# Side-chain substitutions in a minibinder against a Pseudomonas DUF4128 protein

A surface that mixes hydrocarbon with charge poses a chemical problem: a binder must cover the nonpolar groups without stripping water from charges it cannot pair. The site studied here, on a DUF4128 domain-containing protein from Pseudomonas, was such a surface. Methionine, tryptophan and alanine lay among charged residues on a helix, bordered by a strand and by loops containing proline.

Target sequence: MSDRVIRSLFEMRLKAWADARLPKLPIAFEDVAFTPPPGDATYLKVYLLPGNTDSEDLEGKHTSYRGVLQVSIVTKAGSGRGAAGLIAEELAALYPNNLELQKPEPGKEPFSVYIRSPMTTAPAIQGDSTSSLPVSFQYRADTW

Starting 84-residue minibinder: SLEEFEEKMENAMWDFRVALQLFMEIFRAQFAKLFKRMREEGVTPELKEELKALTNHMIEVLGDFFSKHGNRFRAILDEFLASN

Co-folded model of the target and the binder:
Amino acid sequence: MSDRVIRSLFEMRLKAWADARLPKLPIAFEDVAFTPPPGDATYLKVYLLPGNTDSEDLEGKHTSYRGVLQVSIVTKAGSGRGAAGLIAEELAALYPNNLELQKPEPGKEPFSVYIRSPMTTAPAIQGDSTSSLPVSFQYRADTW
Amino acid sequence: SLEEFEEKMENAMWDFRVALQLFMEIFRAQFAKLFKRMREEGVTPELKEELKALTNHMIEVLGDFFSKHGNRFRAILDEFLASN
Repeated sequence: MSDRVIRSLFEMRLKAWADARLPKLPIAFEDVAFTPPPGDATYLKVYLLPGNTDSEDLEGKHTSYRGVLQVSIVTKAGSGRGAAGLIAEELAALYPNNLELQKPEPGKEPFSVYIRSPMTTAPAIQGDSTSSLPVSFQYRADTW
Repeated sequence: SLEEFEEKMENAMWDFRVALQLFMEIFRAQFAKLFKRMREEGVTPELKEELKALTNHMIEVLGDFFSKHGNRFRAILDEFLASN
């Protein structure tokens, strides 16, 4: 299923970046058991939000998969916007508009997904003990 | 089957190659940023500690990465040999 491949491509990129970062950022992946870090340390939540899947040609050979990837930056409530804002800037650089990610398919053209929007930051969501800053971008993938 | 083994191994090698390239890109940028600061501010004790921390972190991350993917390659091989 193409959504599984799209998710894997984006999540693998995020994971590599988060592990390479100092300090490392734990990631809560969708539908995976996750324990928030102790001491109200910063972590990320990632969601793939698939949109409509369309056929783009008369023969039904061309399929377009569209959607949104959202990353929520979870910080301790009252810690200020600076830390989350810096991480949002780093994520915007990690996922620039027009980035292409590919998965090879043996004997076939590789599967490609493209980022189709600049990263957008939504207003932070305040919880009792945490603040959550959502960032997101649109993607598109095509199969022939 | 041999076809199943070939596909799993190819996917594992691709994932390894892509992730390694990402790590190299990310660490190179982090070192470049730190080197720029050293040129502008001088090689201060603070920047020396940051360089040591970054280098040690890179070694740890790459070590964990190689271990994780090595275990994946081994598991794919073991699965094939057990069925044949």

All structures and effects on binding described here were predicted by computation, and none was measured.

In the starting model, the binder's first helix lay against the target helix from Met12 to Ala20 and reached target Gln102, Lys103 and Pro104. Its second helix met the target from Asp19 to Lys24, where helix gave way to loop. Each round made one substitution in the best design so far, termed the reference, and was judged against it.

## Round 1: Phe27 to Lys

Changing binder Phe27 to Lys lowered predicted affinity. The ring, on the first helix, had rested against target Ala20, and the variant could not be placed reliably on the target. A charged amine was probably a poor partner for the alanine methyl group.

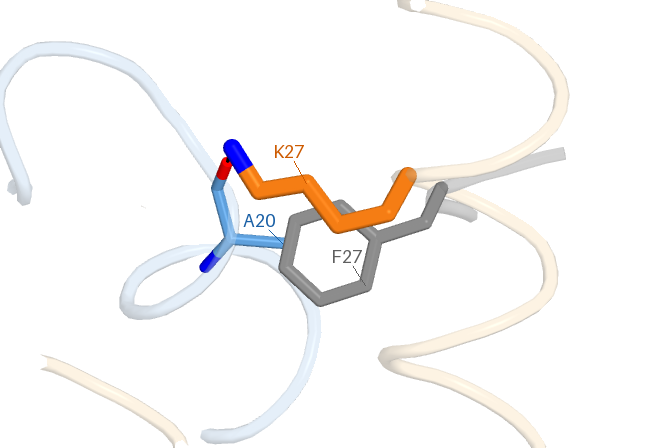
Binder Phe27 to Lys beside target Ala20, with the old side chain in gray, the new one in orange and the target in blue. Here and below, any dashes link polar atoms that lie close in one sampled model; the text goes by what most predictions agree on, which may be fewer bonds.

## Round 2: Phe23 to Ile

With Phe23 changed to Ile, the binder was predicted to bind more weakly. Phenylalanine had spanned Ala16, Asp19 and Ala20 on the target helix. No dependable complex emerged for isoleucine, which is also nonpolar but may have been too short to cover that stretch.

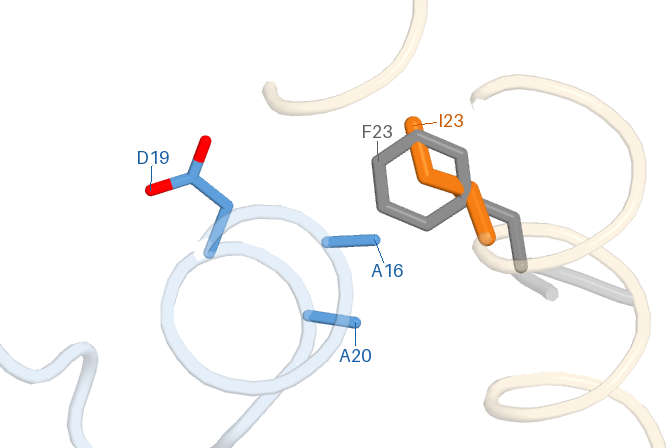
Binder Phe23 to Ile, with target Ala16, Asp19 and Ala20.

## Round 3: Gln30 to Trp

The binder substitution Gln30 to Trp underperformed in silico. Glutamine had formed a hydrogen bond to the backbone of target Ala20, whereas the variant's binding geometry was uncertain. A rigid indole may not have fitted where the slender amide approached the end of the target helix.

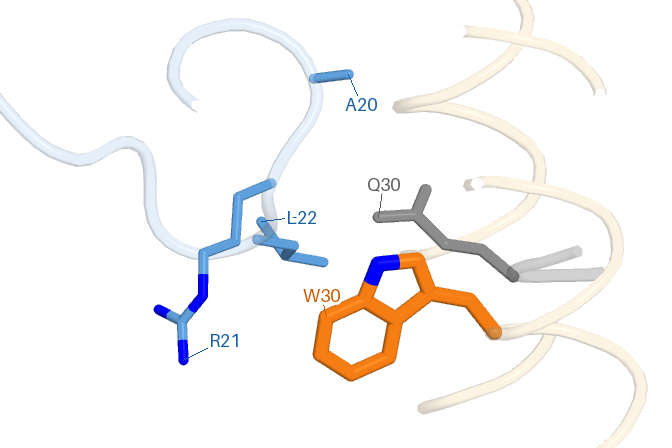
Binder Gln30 to Trp near target Ala20, Arg21 and Leu22.

## Round 4: Trp14 to Ile

Substituting binder Trp14 with Ile left predicted affinity about the same, so the reference was kept. Tryptophan had contacted target Gln102 and Pro104 and hydrogen-bonded to the Gln102 backbone, while isoleucine lay against Pro104 and Pro106. Binder Asp15 lost its contact with target Met12 and its salt bridge to Lys103, but binder Glu10 and Ile26 reached target Pro106 and Ala16, respectively. These gains and losses may have balanced.

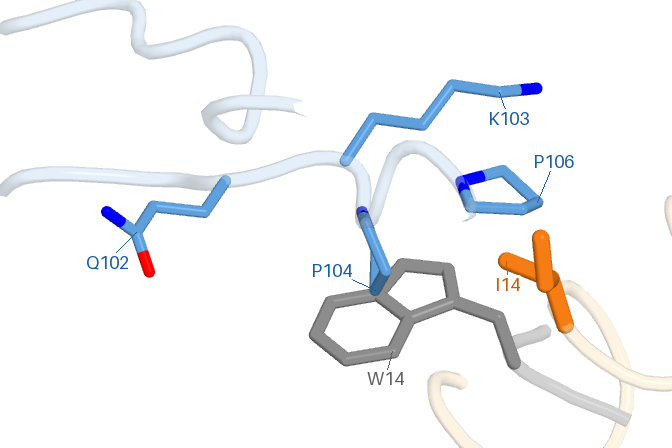
Binder Trp14 to Ile, with target Gln102, Lys103, Pro104 and Pro106.

## Round 5: Asn11 to Glu

A binder carrying Asn11 to Glu was predicted to bind about as well as the reference and was not adopted. Asparagine had only grazed Lys103 on the target strand, whereas glutamate formed a salt bridge with it. The attraction perhaps did little more than repay the cost of drawing both charges away from water.

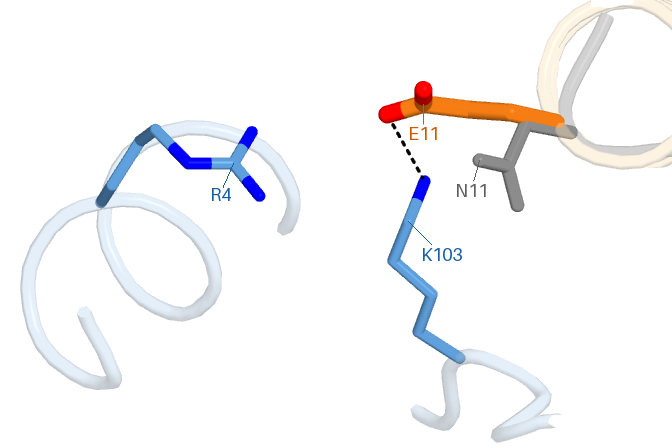
Binder Asn11 to Glu, with target Arg4 and Lys103.

## Round 6: His57 to Tyr

Changing His57 to Tyr, on the binder's second helix, was expected to reduce affinity. Histidine had hydrogen-bonded to the backbone of target Asp19, Ala20 and Arg21 while lying against target Ala20, Leu22 and Lys24. The variant found no well-defined position, plausibly because the longer phenol could not reproduce the imidazole's hydrogen-bonding geometry.

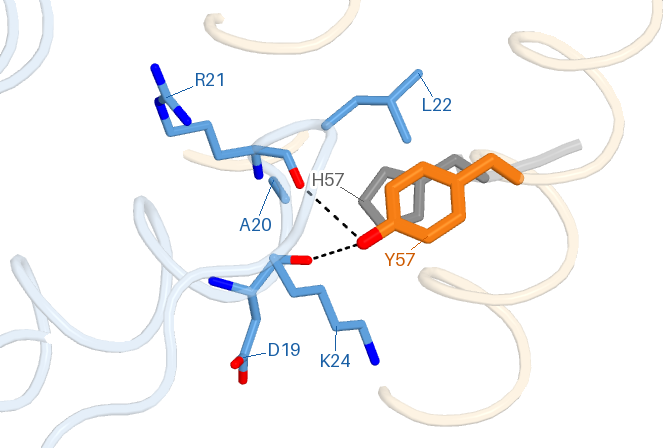
Binder His57 to Tyr, with target Asp19, Ala20, Arg21, Leu22 and Lys24.

## Round 7: Val61 to Gly

Predicted affinity was lower when binder Val61 became Gly. This second-helix valine had made only glancing contact with target Asp19, and the variant gave no trustworthy complex, so contacts did not explain the result. Glycine may have destabilized the helix that carried binder His57.

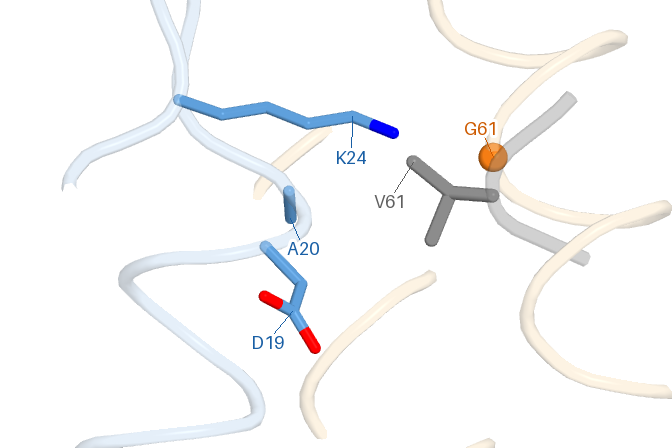
Binder Val61 to Gly near target Asp19, Ala20 and Lys24.

## Round 8: Glu7 to Ala

With Glu7 changed to Ala, the binder was predicted to bind better, and this variant became the reference. Glutamate, early in the first helix, had no persistent target partner, and alanine merely brushed target Pro106. So light a contact explained little. Alanine's preference for helices, or the removal of a charge near the proline, may have contributed.

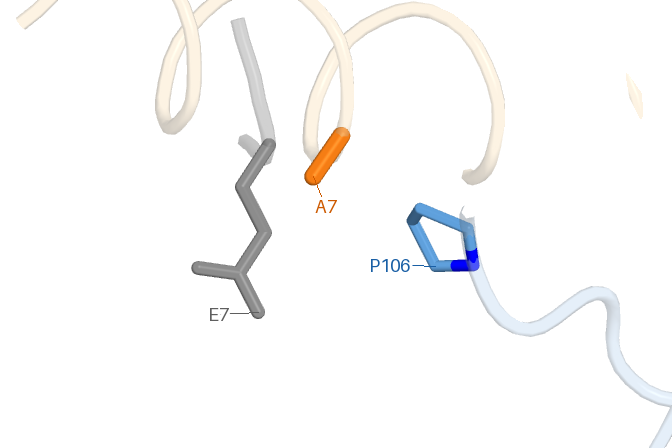
Binder Glu7 to Ala beside target Pro106.

## Round 9: Asn11 to Leu

The binder substitution Asn11 to Leu gave a design predicted to bind worse. In the new reference, asparagine lay against target Lys103. Leucine kept that contact and added target Pro104, but binder Asp15 lost its salt bridge to Lys103. Since glutamate had been tolerated here, a polar neighbour probably suited the target lysine better.

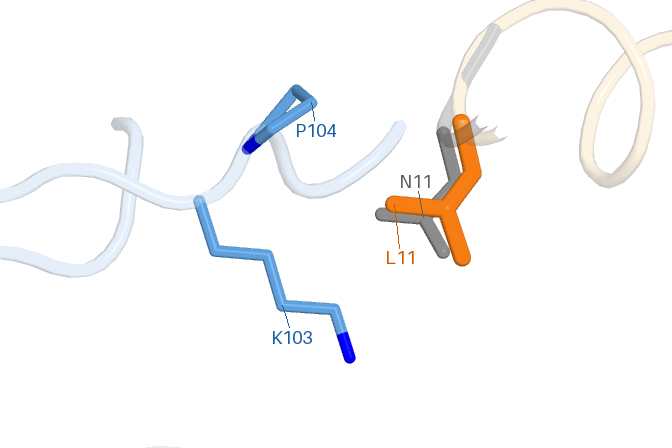
Binder Asn11 to Leu, with target Lys103 and Pro104.

## Round 10: Trp14 to Ala

Changing binder Trp14 to Ala was expected to reduce affinity. The indole had contacted target Gln102 and Pro104 and bonded to the Gln102 backbone, and without it the binder's placement became uncertain. Isoleucine had managed without that hydrogen bond, so the likelier cause was that a methyl group could not reach the target loop.

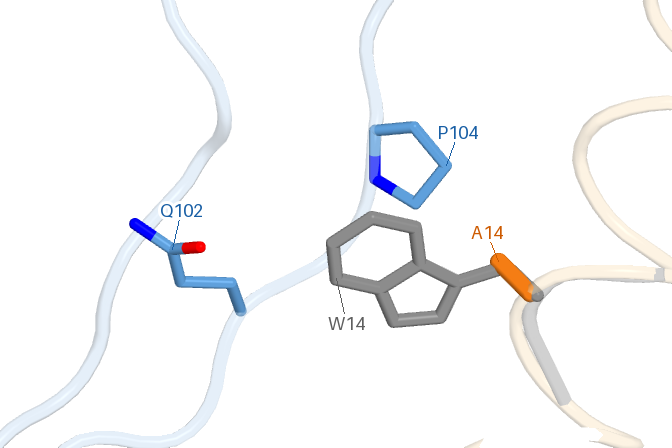
Binder Trp14 to Ala, laid onto the reference pose, with target Gln102 and Pro104.

## Round 11: Leu22 to Phe

When binder Leu22 was changed to Phe, the design was predicted to bind far more tightly and became the reference. Leucine, in the middle of the first helix, had touched target Arg13, Ala16 and Leu94, whereas phenylalanine met Met12, Arg13 and Leu101. The broad ring probably filled the space between the target's helix and strand more completely.

The surrounding interface also shifted. Binder Glu25 gained a salt bridge to target Arg13, and binder Val18 and Ile26 gained contacts with target Met12 and Ala16, respectively. Binder Asn11 and Phe23 lost their respective contacts with target Lys103 and Ala20, and binder Trp14 lost its backbone hydrogen bond. Some of the benefit may therefore have come from reseating the helix.

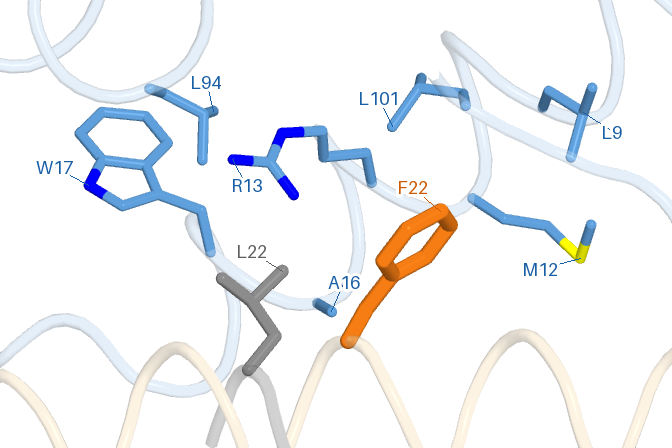
Binder Leu22 to Phe among target Met12, Arg13, Ala16, Leu94 and Leu101.

## Round 12: Phe22 to Glu

Changing binder Phe22 to Glu made predicted affinity much lower. The ring had been in contact with target Met12, Arg13 and Leu101, and no credible bound arrangement was found for its replacement. Although glutamate could in principle pair with the arginine, placing a carboxylate against methionine and leucine presumably cost much more.

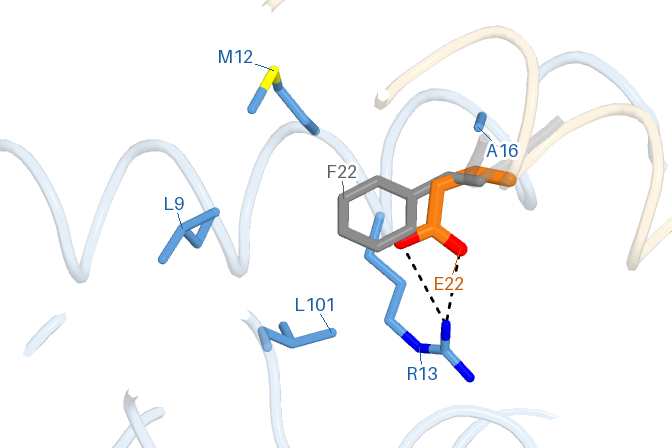
Binder Phe22 to Glu among target Leu9, Met12, Arg13, Ala16 and Leu101.

## Round 13: Glu25 to Lys

A binder carrying Glu25 to Lys was predicted to bind far more weakly. The salt bridge to target Arg13 disappeared, and lysine found no lasting partner. The charge reversal probably replaced attraction with repulsion, next to an arginine that also supported binder Phe22.

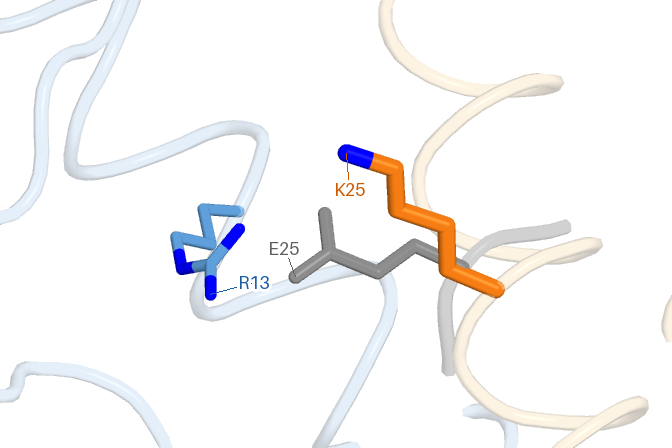
Binder Glu25 to Lys beside target Arg13.

## Round 14: Ile26 to Ala

The binder substitution Ile26 to Ala was expected to enhance affinity and was carried into the reference. Isoleucine had pressed against target Ala16, Trp17 and Leu94, while alanine only skimmed Ala16, Trp17 and Ala20. Binder Lys33 gained a salt bridge to target Glu90. At target Ala20, binder Gln30 exchanged its hydrogen bond for a packing contact, and binder His57 lost both kinds of interaction. The smaller side chain may have let the first helix settle into a more favorable position.

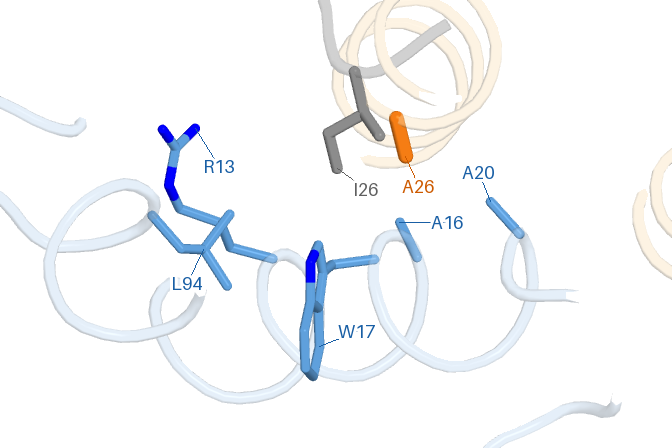
Binder Ile26 to Ala, with target Arg13, Ala16, Trp17, Ala20 and Leu94.

## Round 15: Phe27 to Lys

Made in the updated reference, binder Phe27 to Lys underperformed in silico by a wide margin. Phenylalanine had still covered target Ala20, and the lysine variant again lacked a reliable placement. The preference for a nonpolar partner at this alanine appeared to have survived the intervening substitutions.

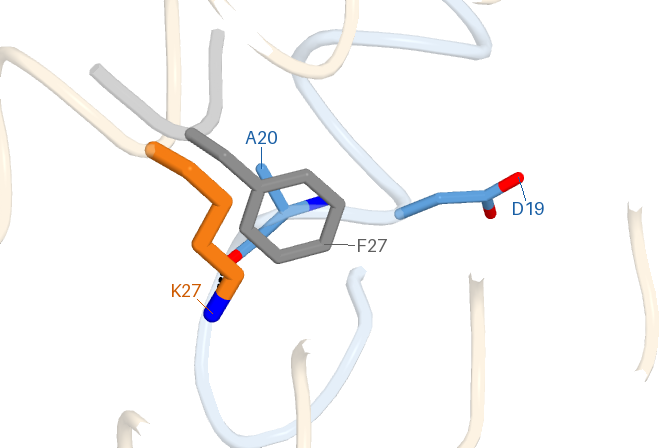
Binder Phe27 to Lys, with target Asp19 and Ala20.

## Round 16: Trp14 to His

Predicted affinity was essentially unchanged when binder Trp14 became His, and tryptophan was retained. The indole had touched target Pro104 and Pro106, whereas the smaller imidazole reached only Pro104. Together with the isoleucine and alanine variants, this suggested that moderate bulk against Pro104 was sufficient.

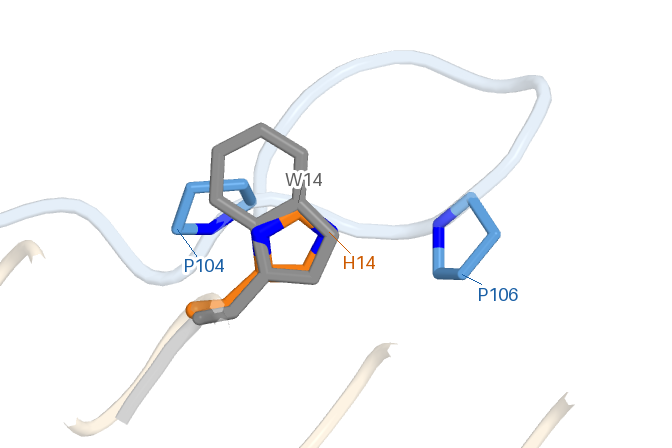
Binder Trp14 to His beside target Pro104 and Pro106.

## Round 17: Phe27 to Arg

With Phe27 changed to Arg, the binder was predicted to bind far worse. The aromatic contact with target Ala20 was removed, and the complex could not be modelled with confidence. Arginine has a flat head group, but its charge, like that of lysine, was probably ill suited to this nonpolar spot.

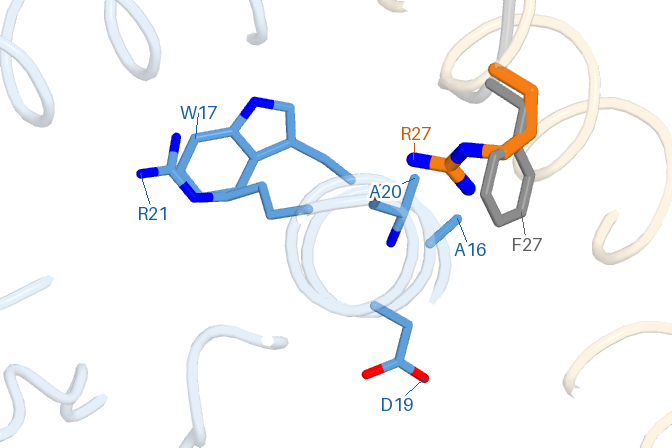
Binder Phe27 to Arg, laid onto the reference pose, with target Ala16, Trp17, Asp19, Ala20 and Arg21.

## Round 18: Val18 to Leu

The binder substitution Val18 to Leu performed on a par with the reference in silico and was not carried forward. Both side chains lay against target Met12. The flexible methionine could apparently accommodate either shape, and the extra carbon brought no new partner.

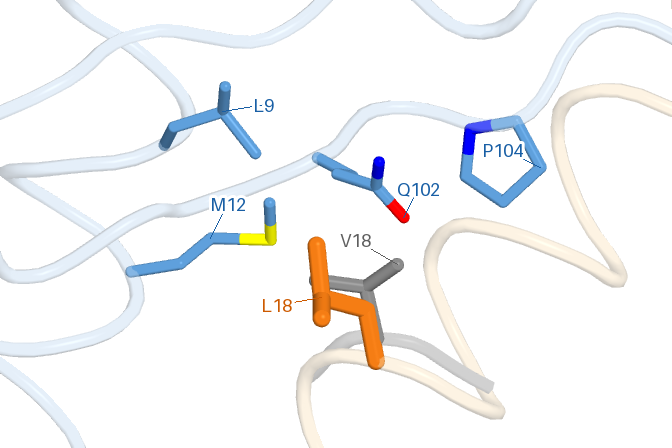
Binder Val18 to Leu, with target Leu9, Met12, Gln102 and Pro104.

## Round 19: Lys33 to Arg

Changing binder Lys33 to Arg made no appreciable difference to predicted affinity, so lysine stayed. Each residue formed a salt bridge with Glu90, on another helix of the target. The positive charge seemed to matter more than the group that carried it.

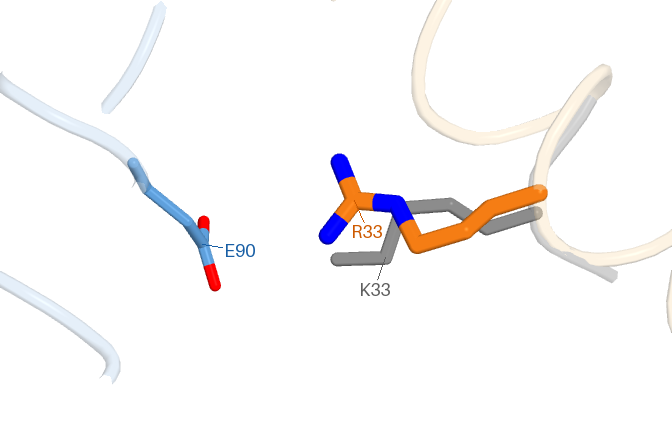
Binder Lys33 to Arg beside target Glu90.

## The resulting design and the target's preferences

The best design was the reference established in round 14, which combined Glu7 to Ala, Leu22 to Phe and Ile26 to Ala. It was predicted to bind far better than the starting minibinder, and its interface was modelled with confidence.

Final sequence: SLEEFEAKMENAMWDFRVALQFFMEAFRAQFAKLFKRMREEGVTPELKEELKALTNHMIEVLGDFFSKHGNRFRAILDEFLASN

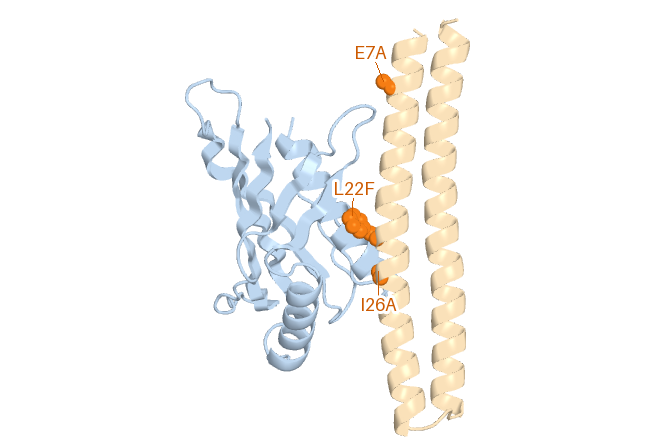
The whole final complex, with the target in pale blue, the binder in pale orange and the side chains that differ from the start as orange spheres.

The predictions favored an aromatic core on the binder's first helix. Phenylalanine at position 22, against target Met12, Arg13 and Leu101, was much preferred to leucine or glutamate. Binder Phe23, over target Ala16 and Asp19, was preferred to isoleucine, and binder Phe27, over target Ala20, to lysine or arginine. Additional bulk did not help everywhere: alanine outperformed isoleucine at binder position 26, as glutamine did tryptophan at position 30.

Around this core, the models favored complementary polar groups. Binder Glu25 paired with target Arg13, and binder His57 hydrogen-bonded to the backbone of target Asp19 and Arg21. Either lysine or arginine served at binder position 33, opposite target Glu90. Target Lys103 was met by binder Asn11 and Asp15, although the aspartate was never itself varied. Elsewhere on the binder, position 14 accepted tryptophan, isoleucine or histidine against target Pro104, position 18 accepted valine or leucine against target Met12, and position 7 did better with alanine than with glutamate.

Above all, the predictions argued against placing charge at binder positions 22 and 27 or reversing it at position 25. They also disfavored leucine at position 11, alanine at 14, tyrosine at 57 and glycine at 61. The binder they favored covered the target's nonpolar helical face with aromatic rings, kept a small residue among those rings, and offered matching partners to the charges and backbone groups at the rim.